Variants of a minibinder against a glutaredoxin family protein

The target was a glutaredoxin family protein from an Acidimicrobiia bacterium.

Target sequence: MMVDRPYVELITKDNCPLCESGADTLRRATSKFKIDIREIDIFDDDDIYDAYSTRVPVVLAPNGSVIDEGKLSQAKLTPALLRLKVSG

Starting binder sequence: NGLSEEEREERAKKKFAVLVKILAKHMKKAGDAEAVSELQKVLEKVGDLKIKVLADLLLNVMKKYEKRLKKAFKKQGKSARYEDILKNVKAMQ

Predicted complex (target, then binder):
């Protein structure tokens, strides 16, 4: 019985410096937890665009809840990622 | 450079299709069946035309319905979204 790796989704867009710095922040936060990052572009789907186009970058837990958004921070990311890792 | 010219064209068309769908959603909410129909016709041409031609076509439709588009988006509280869509389509020309 394999345990699937936990993941988060990063909602992002091209030509977005805040999204680029947010992706770096998220990569640093996930680097030692073996948590996958699944990037989703706001132009992948019109429902994604409707929900998030003015809020990017957005980090979602697997259940769809928002962990952090806008200017991402280690302070919000790290506790949430740890909880995700230990609860599976 | 990770993308061929064909791959960049297809990515731009995917983005274009989303923008047309968003315009149509707002006009459908506003009850403007004529504008919805014209936007749907643009969407049907995505497979047949180059992105620069599609952008010009959409801009012509947006100019034709400009007052009704602005009114619908404003009434729905989305004036910034309208301006963002217009900016993105112009960038595809």
């Amino acid at each position: 019985m394999m345990v699937d790796r936990p993941y988060v989704e990063l909602i992002t867009k091209d030509n977005c410096p805040l999204c680029e710095s947010g992706a770096d922040t998220l990569r640093r936060a996930t680097s030692k937890f073996k948590i996958d990052i699944r990037e989703i572009d706001i132009f992948d789907d019109d429902d994604i665009y409707d929900a998030y186009s003015t809020r990017v970058p957005v980090v979602l837990a697997p259940n769809g809840s928002v962990i952090d958004e806008g200017k991402l921070s280690q302070a919000k990311l790290t506790p949430a990622l740890l909880r995700l890792k230990v609860s599976g | 450079n990770g993308l061929s010219e064909e791959e960049r064209e297809e990515r731009a068309k995917k983005k274009f299709a989303v923008l047309v769908k968003i315009l149509a959603k707002h006009m459908k909410k506003a009850g403007d069946a004529e504008a919805v129909s014209e936007l749907q016709k643009v969407l049907e041409k995505v497979g047949d035309l180059k992105i620069k031609v599609l952008a010009d076509l959409l801009l012509n439709v947006m100019k034709k319905y400009e007052k009704r588009l602005k009114k619908a988006f404003k009434k729905q509280g989305k004036s910034a979204r309208y301006e963002d869509i217009l900016k993105n389509v112009k960038a595809m020309q």

All structures and effects on binding were computed, and none was measured in an experiment.

The first step changed the binder's helices 1 and 4 with I22M/I85Q, and binding was predicted to deteriorate. Methionine was longer and more flexible than isoleucine, while glutamine made a hydrophobic position polar. Neither this variant nor the start could be placed reliably on the target, so contacts offered no explanation. The start remained the best design so far.

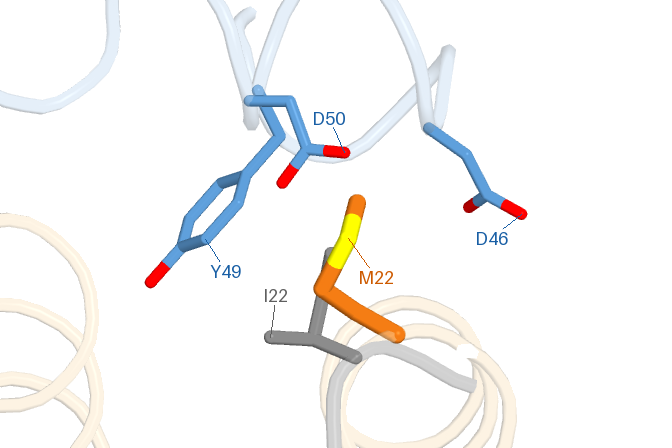
I22M is shown with target D46, Y49 and D50, with the old side chain gray, the new one orange and target residues blue. In every panel, a dashed line is a polar contact in that particular model; the text follows the consensus of the predictions, so the two can differ.

For R11N/I22F, the predicted effect on binding was a decrease. Helix 1 lost a positive charge and took on a bulky aromatic ring. The binder's placement stayed uncertain, and both changes were dropped.

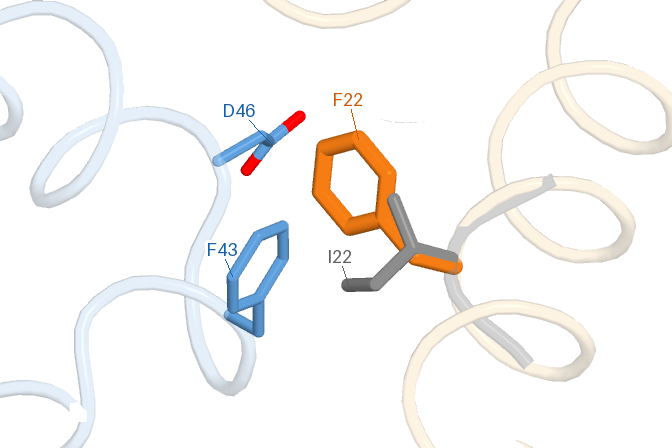
I22F is shown with target F43 and D46, with the old binder laid onto the new pose.

The modelled binding outcome for K25S, compared with the start, was a loss. A long, positive side chain on helix 1 became short and neutral. The charge may have mattered, but there was no dependable pose in which to check, and lysine stayed.

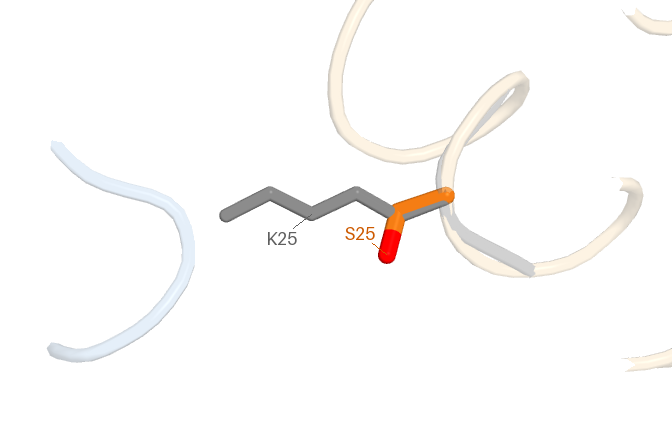
K25S is shown with the old binder laid onto the new pose and no target residue close enough to draw.

For the R11V/K15A variant, predicted binding stayed about the same. Replacing these positive helix 1 residues with small nonpolar ones still gave no well-defined complex, and the start was retained.

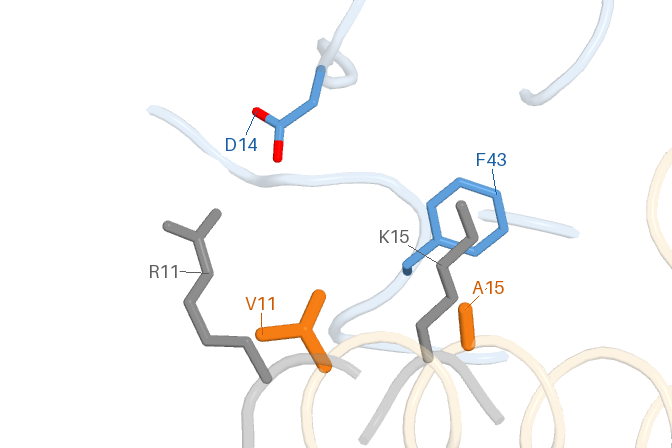
R11V and K15A are shown with target D14 and F43.

The computed effect of K14R/K15F was a decrease in binding. This step preserved one charge on helix 1 and exchanged its neighbor for an aromatic ring. The docking remained too uncertain to interpret, and neither change was kept.

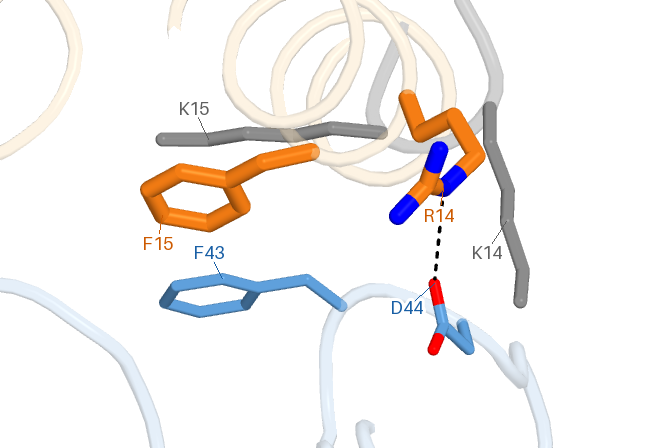
K14R and K15F are shown with target F43 and D44.

Against the start, the predicted binding outcome for I22V was a large gain. The binder now took up a well-defined pose, with V22 on helix 1 resting against D46 and D50 in a target helix. Valine is branched like isoleucine but one carbon smaller. Since the methionine and phenylalanine variants had also fared poorly, albeit alongside other changes, the likely reading was that this spot had room only for a small side chain. This became the best design so far.

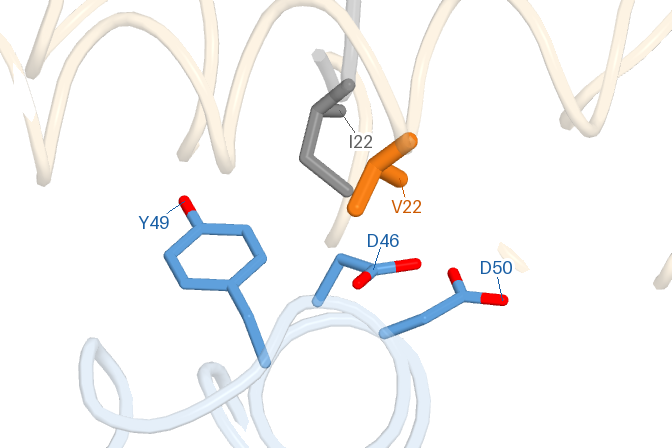
I22V is shown with target D46, Y49 and D50.

For the V18N/K78H variant, binding was predicted to deteriorate sharply. Binder V18 had nestled against target F43, D45, D46 and Y49. K78, on binder helix 4, had lain against target D50, forming a salt bridge with it and a hydrogen bond to its backbone. The variant had no reliable pose and was dropped. A polar amide beside aromatic rings or a mostly neutral histidine beside an acid could each have been responsible.

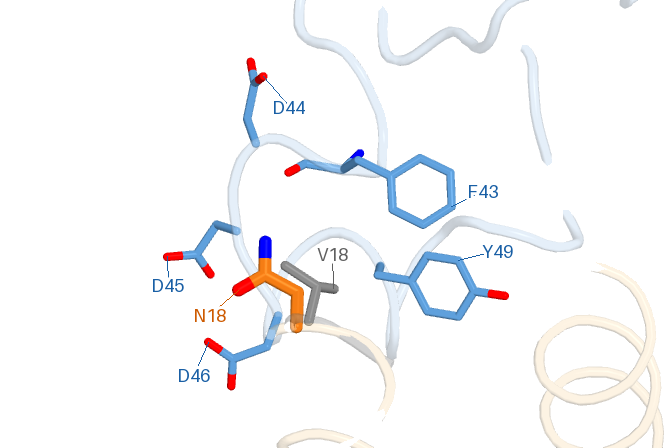
V18N is shown on the earlier design's pose with target F43, D44, D45, D46 and Y49.

The predicted effect of A80T/N88G, both on helix 4, was a large decrease in binding. Binder A80 had sat against T54 in a target loop, which the new threonine only grazed. Glycine removed the hydrogen bond from binder N88 to target Y49 and may have loosened the helix. On helix 1, V22 shifted from target D50 to Y49, and H26 lost its hydrogen bond and packing with D50. Neither change was carried forward.

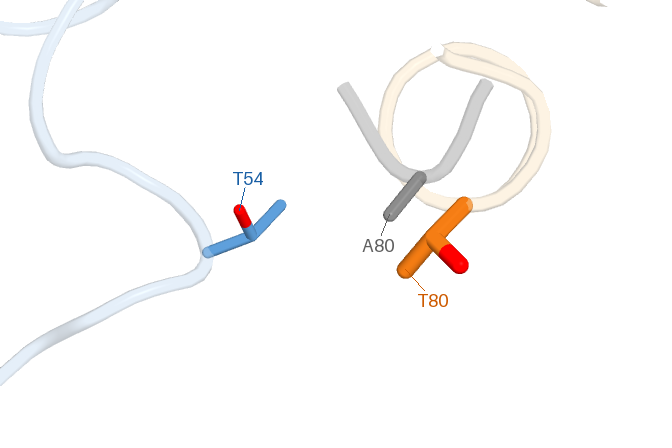
A80T is shown with target T54.

The modelled binding outcome for A35V, relative to the best design so far, was a large loss. This helix 2 position made no lasting contact with the target before or after. Yet binder H26 and K78 stopped packing against target D50, and K78 lost its salt bridge, while binder K25 gained one to D50 and V22 reached target Y49. The larger side chain may have shifted the binder's helices, though the contacts did not establish a cause. Alanine stayed.

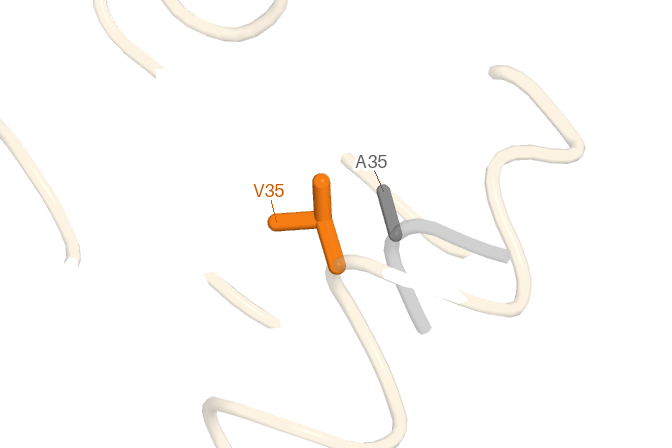
A35V is shown with no target residue close enough to draw.

For the L19K/K21R variant, binding was expected to weaken greatly. On helix 1, L19 had leaned on target F43 and Y49, and K21 on target D46. The variant could not be docked with confidence and was set aside. Placing a charge against aromatic rings seemed the likelier problem, although the changes were not separated.

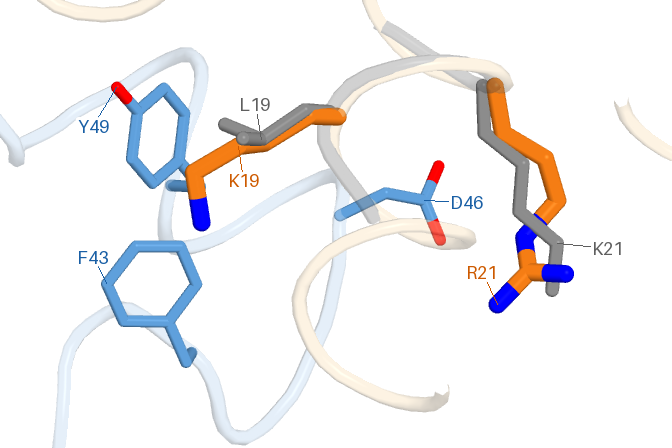
L19K and K21R are shown on the earlier design's pose with target F43, D46 and Y49.

The computed effect of D84T was a large decrease in binding. D84, on helix 4, had formed a hydrogen bond with target Y49 and touched target T54, whereas threonine left the pose uncertain. A carboxylate is a good acceptor for a tyrosine hydroxyl, and threonine probably could not reproduce that interaction. Aspartate was retained.

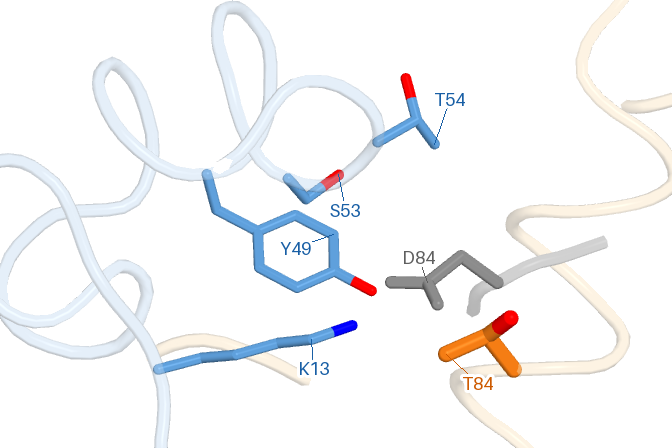
D84T is shown with target K13, Y49, S53 and T54.

Compared with the best design so far, the predicted binding outcome for A80G was a loss. Without alanine's methyl group, the binder hardly reached target T54. Binder K78 also lost its packing and salt bridge with target D50, and R81 its hydrogen bond to the backbone of target A51. Alanine favors helices more than either glycine or threonine, which may be why it suited this position, and it was kept.

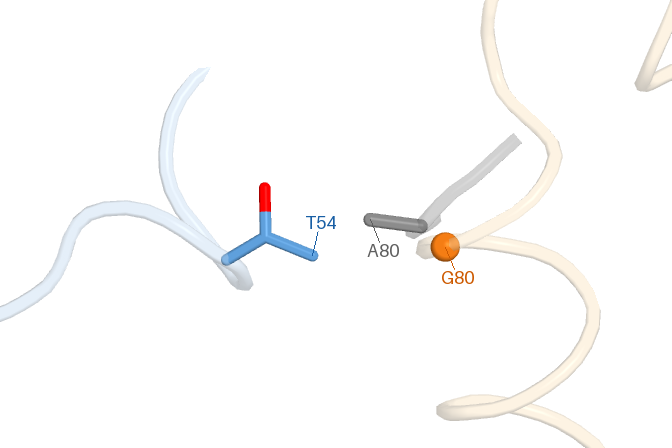
A80G is shown with target T54.

For the K21Q/R81M variant, binding was predicted to improve greatly. Binder Q21 lay against target D46, as lysine had. On helix 4, R81 had made hydrogen bonds to target S53 and T54 and to the backbone of Y49, D50 and A51. Methionine gave these up and kept only the packing against Y49 and D50. Elsewhere, binder K14 met target D44, V22 moved from target D50 to Y49, and K25 gained a salt bridge to D50, while binder K78 and A80 lost packing against target D50 and T54, respectively.

Burying a charge is costly, so arginine's hydrogen bonds may have been worth less than they looked, but neither change could be credited alone. Both joined I22V in the best design so far.

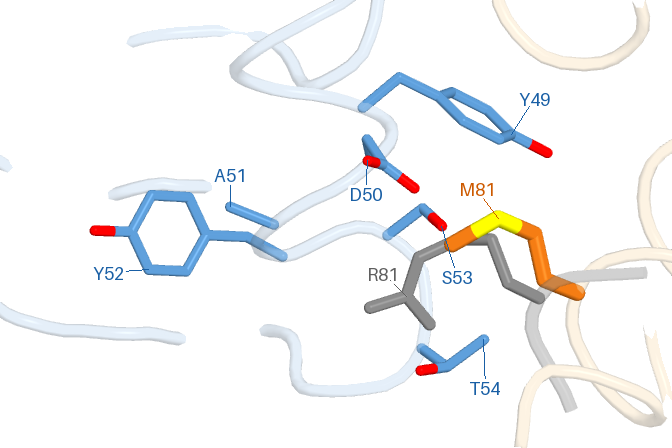
R81M is shown with target Y49, D50, A51, Y52, S53 and T54.

The predicted effect of V18A/K25S was a large decrease in binding. Alanine trimmed the valine that had fitted among target F43, D45, D46 and Y49, and serine removed the charge that had paired with target D46, D47 and D50. No dependable pose remained, and the pair was dropped. The result agreed with the earlier one for K25S alone, though alanine may have added to the cost.

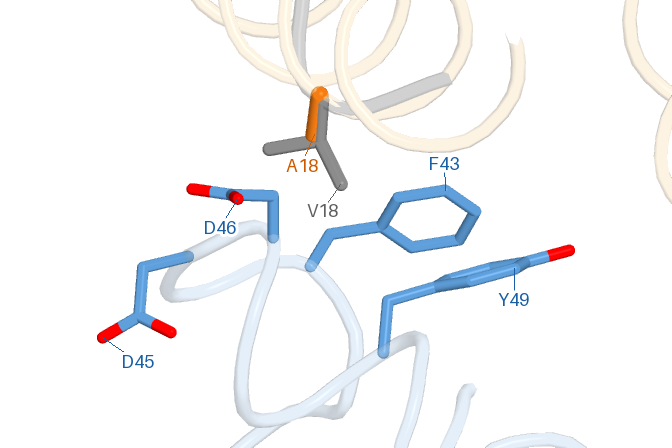
V18A is shown on the earlier design's pose with target F43, D45, D46 and Y49.

The modelled binding outcome for L19M/K25H, against the best design so far, was a large loss. Methionine kept position 19 hydrophobic but altered the shape that had met target F43 and Y49. Histidine, shorter than lysine and mostly uncharged, was probably a poor partner for the target's aspartates. The binder's placement became uncertain, and neither change was kept.

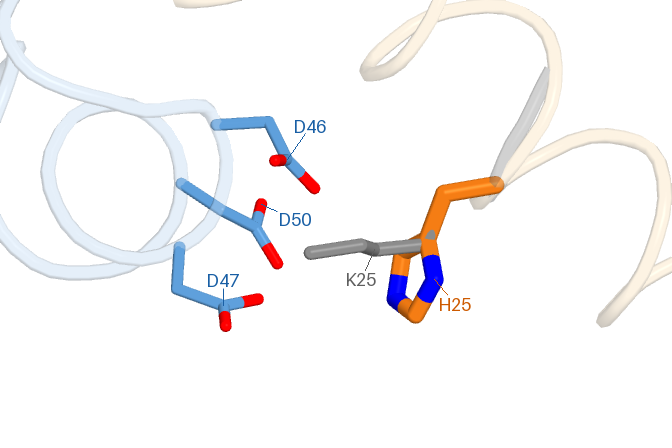
K25H is shown on the earlier design's pose with target D46, D47 and D50.

For the K14L variant, binding was predicted to deteriorate severely. K14, on helix 1, had rested against target D44, and with leucine no clear pose emerged. That modest contact did not readily explain so large an effect, although losing a positive charge near an acidic surface may have contributed. Lysine stayed.

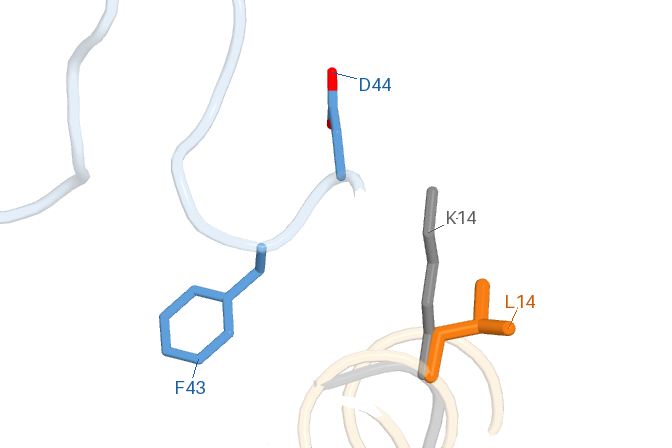
K14L is shown on the earlier design's pose with target F43 and D44.

The computed effect of K25R/M81V was an increase in binding. Binder R25 kept the salt bridges to target D46, D47 and D50, and added packing against D46 and D47 and a hydrogen bond to the D46 backbone. V81 only brushed target Y49, D50, S53 and T54, where methionine had pressed against Y49 and D50. Binder V22 and A80 regained target D50 and T54, respectively, and binder D84 formed a hydrogen bond to target Y49, while K14 left target D44.

Arginine's broad guanidinium group plausibly suited the clustered acids, and the smaller valine may have let helix 4 settle. Their shares were unknown, and both entered the best design so far.

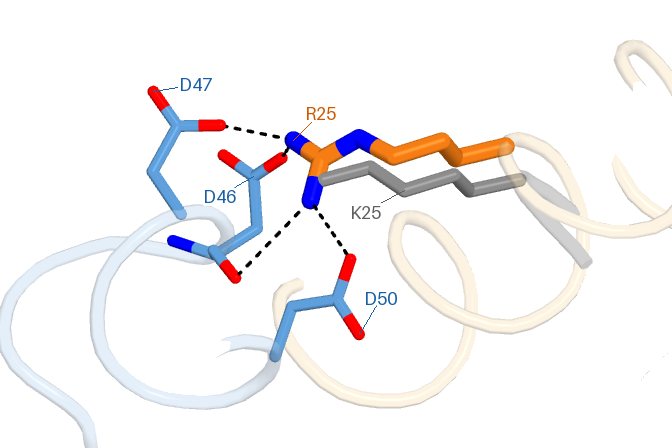
K25R is shown with target D46, D47 and D50.

With that design as the comparison, the predicted binding outcome for V18P/L19W was a large loss. Both original residues had fitted against target F43 and Y49, and the variant had no trustworthy pose. Proline probably distorted helix 1, and tryptophan may have been too bulky. The pair was discarded.

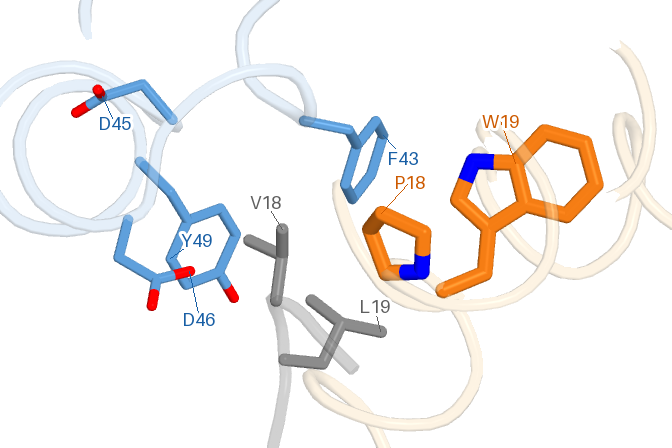
V18P and L19W are shown with target F43, D45, D46 and Y49.

For the K15S/K78R variant, binding was expected to weaken. Binder S15 still touched target F43, R78 kept the salt bridge and backbone hydrogen bond with target D50, and binder V81 gained packing against target Y49. The contacts did not explain the decline, and neither change was kept.

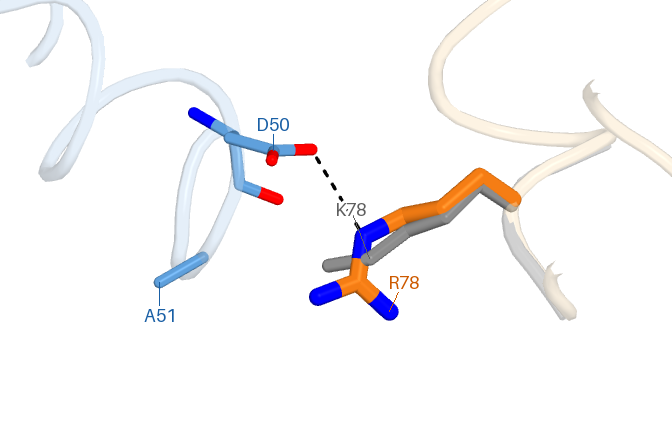
K78R is shown with target D50 and A51.

The best design overall came from the K25R/M81V step. It differed from the start by K21Q/I22V/K25R/R81V and was predicted to bind far better, with a confidently modelled interface.

Final binder sequence: NGLSEEEREERAKKKFAVLVQVLARHMKKAGDAEAVSELQKVLEKVGDLKIKVLADLLLNVMKKYEKRLKKAFKKQGKSAVYEDILKNVKAMQ

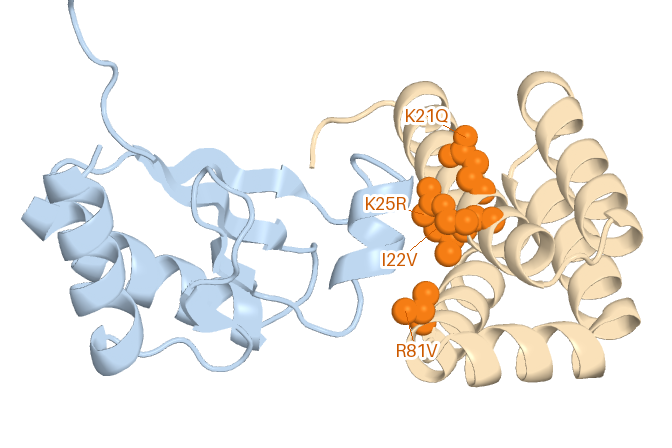
The final complex is shown with the target pale blue, the binder pale orange and the side chains that differ from the start as orange spheres.

The predictions favored a binder that used helices 1 and 4 to cover the target's aromatic F43 and Y49 and to complement its acidic D46, D47 and D50. On helix 1, that meant aliphatic V18 and L19 against the rings, a compact valine at 22, and a long positive side chain at 25, with Q21 against target D46 and H26 hydrogen bonding to D50. Lysines were retained at 14 and 15. On helix 4, the favored design paired K78 with target D50, set A80 against target T54, and surrounded target Y49 with packing from I85 and hydrogen bonds from D84 and N88. The leading designs had a nonpolar residue at binder position 81, though it was never changed alone.

The predictions disfavored bulk at binder position 22, loss of positive charge at 14 or 25, glycine at 80 and threonine at 84. Variants carrying a polar, smaller or helix-breaking residue at 18, or any of the tried replacements for L19, also fared badly, always alongside a second change. Even away from the interface, at position 35, the predictions favored alanine over the larger valine.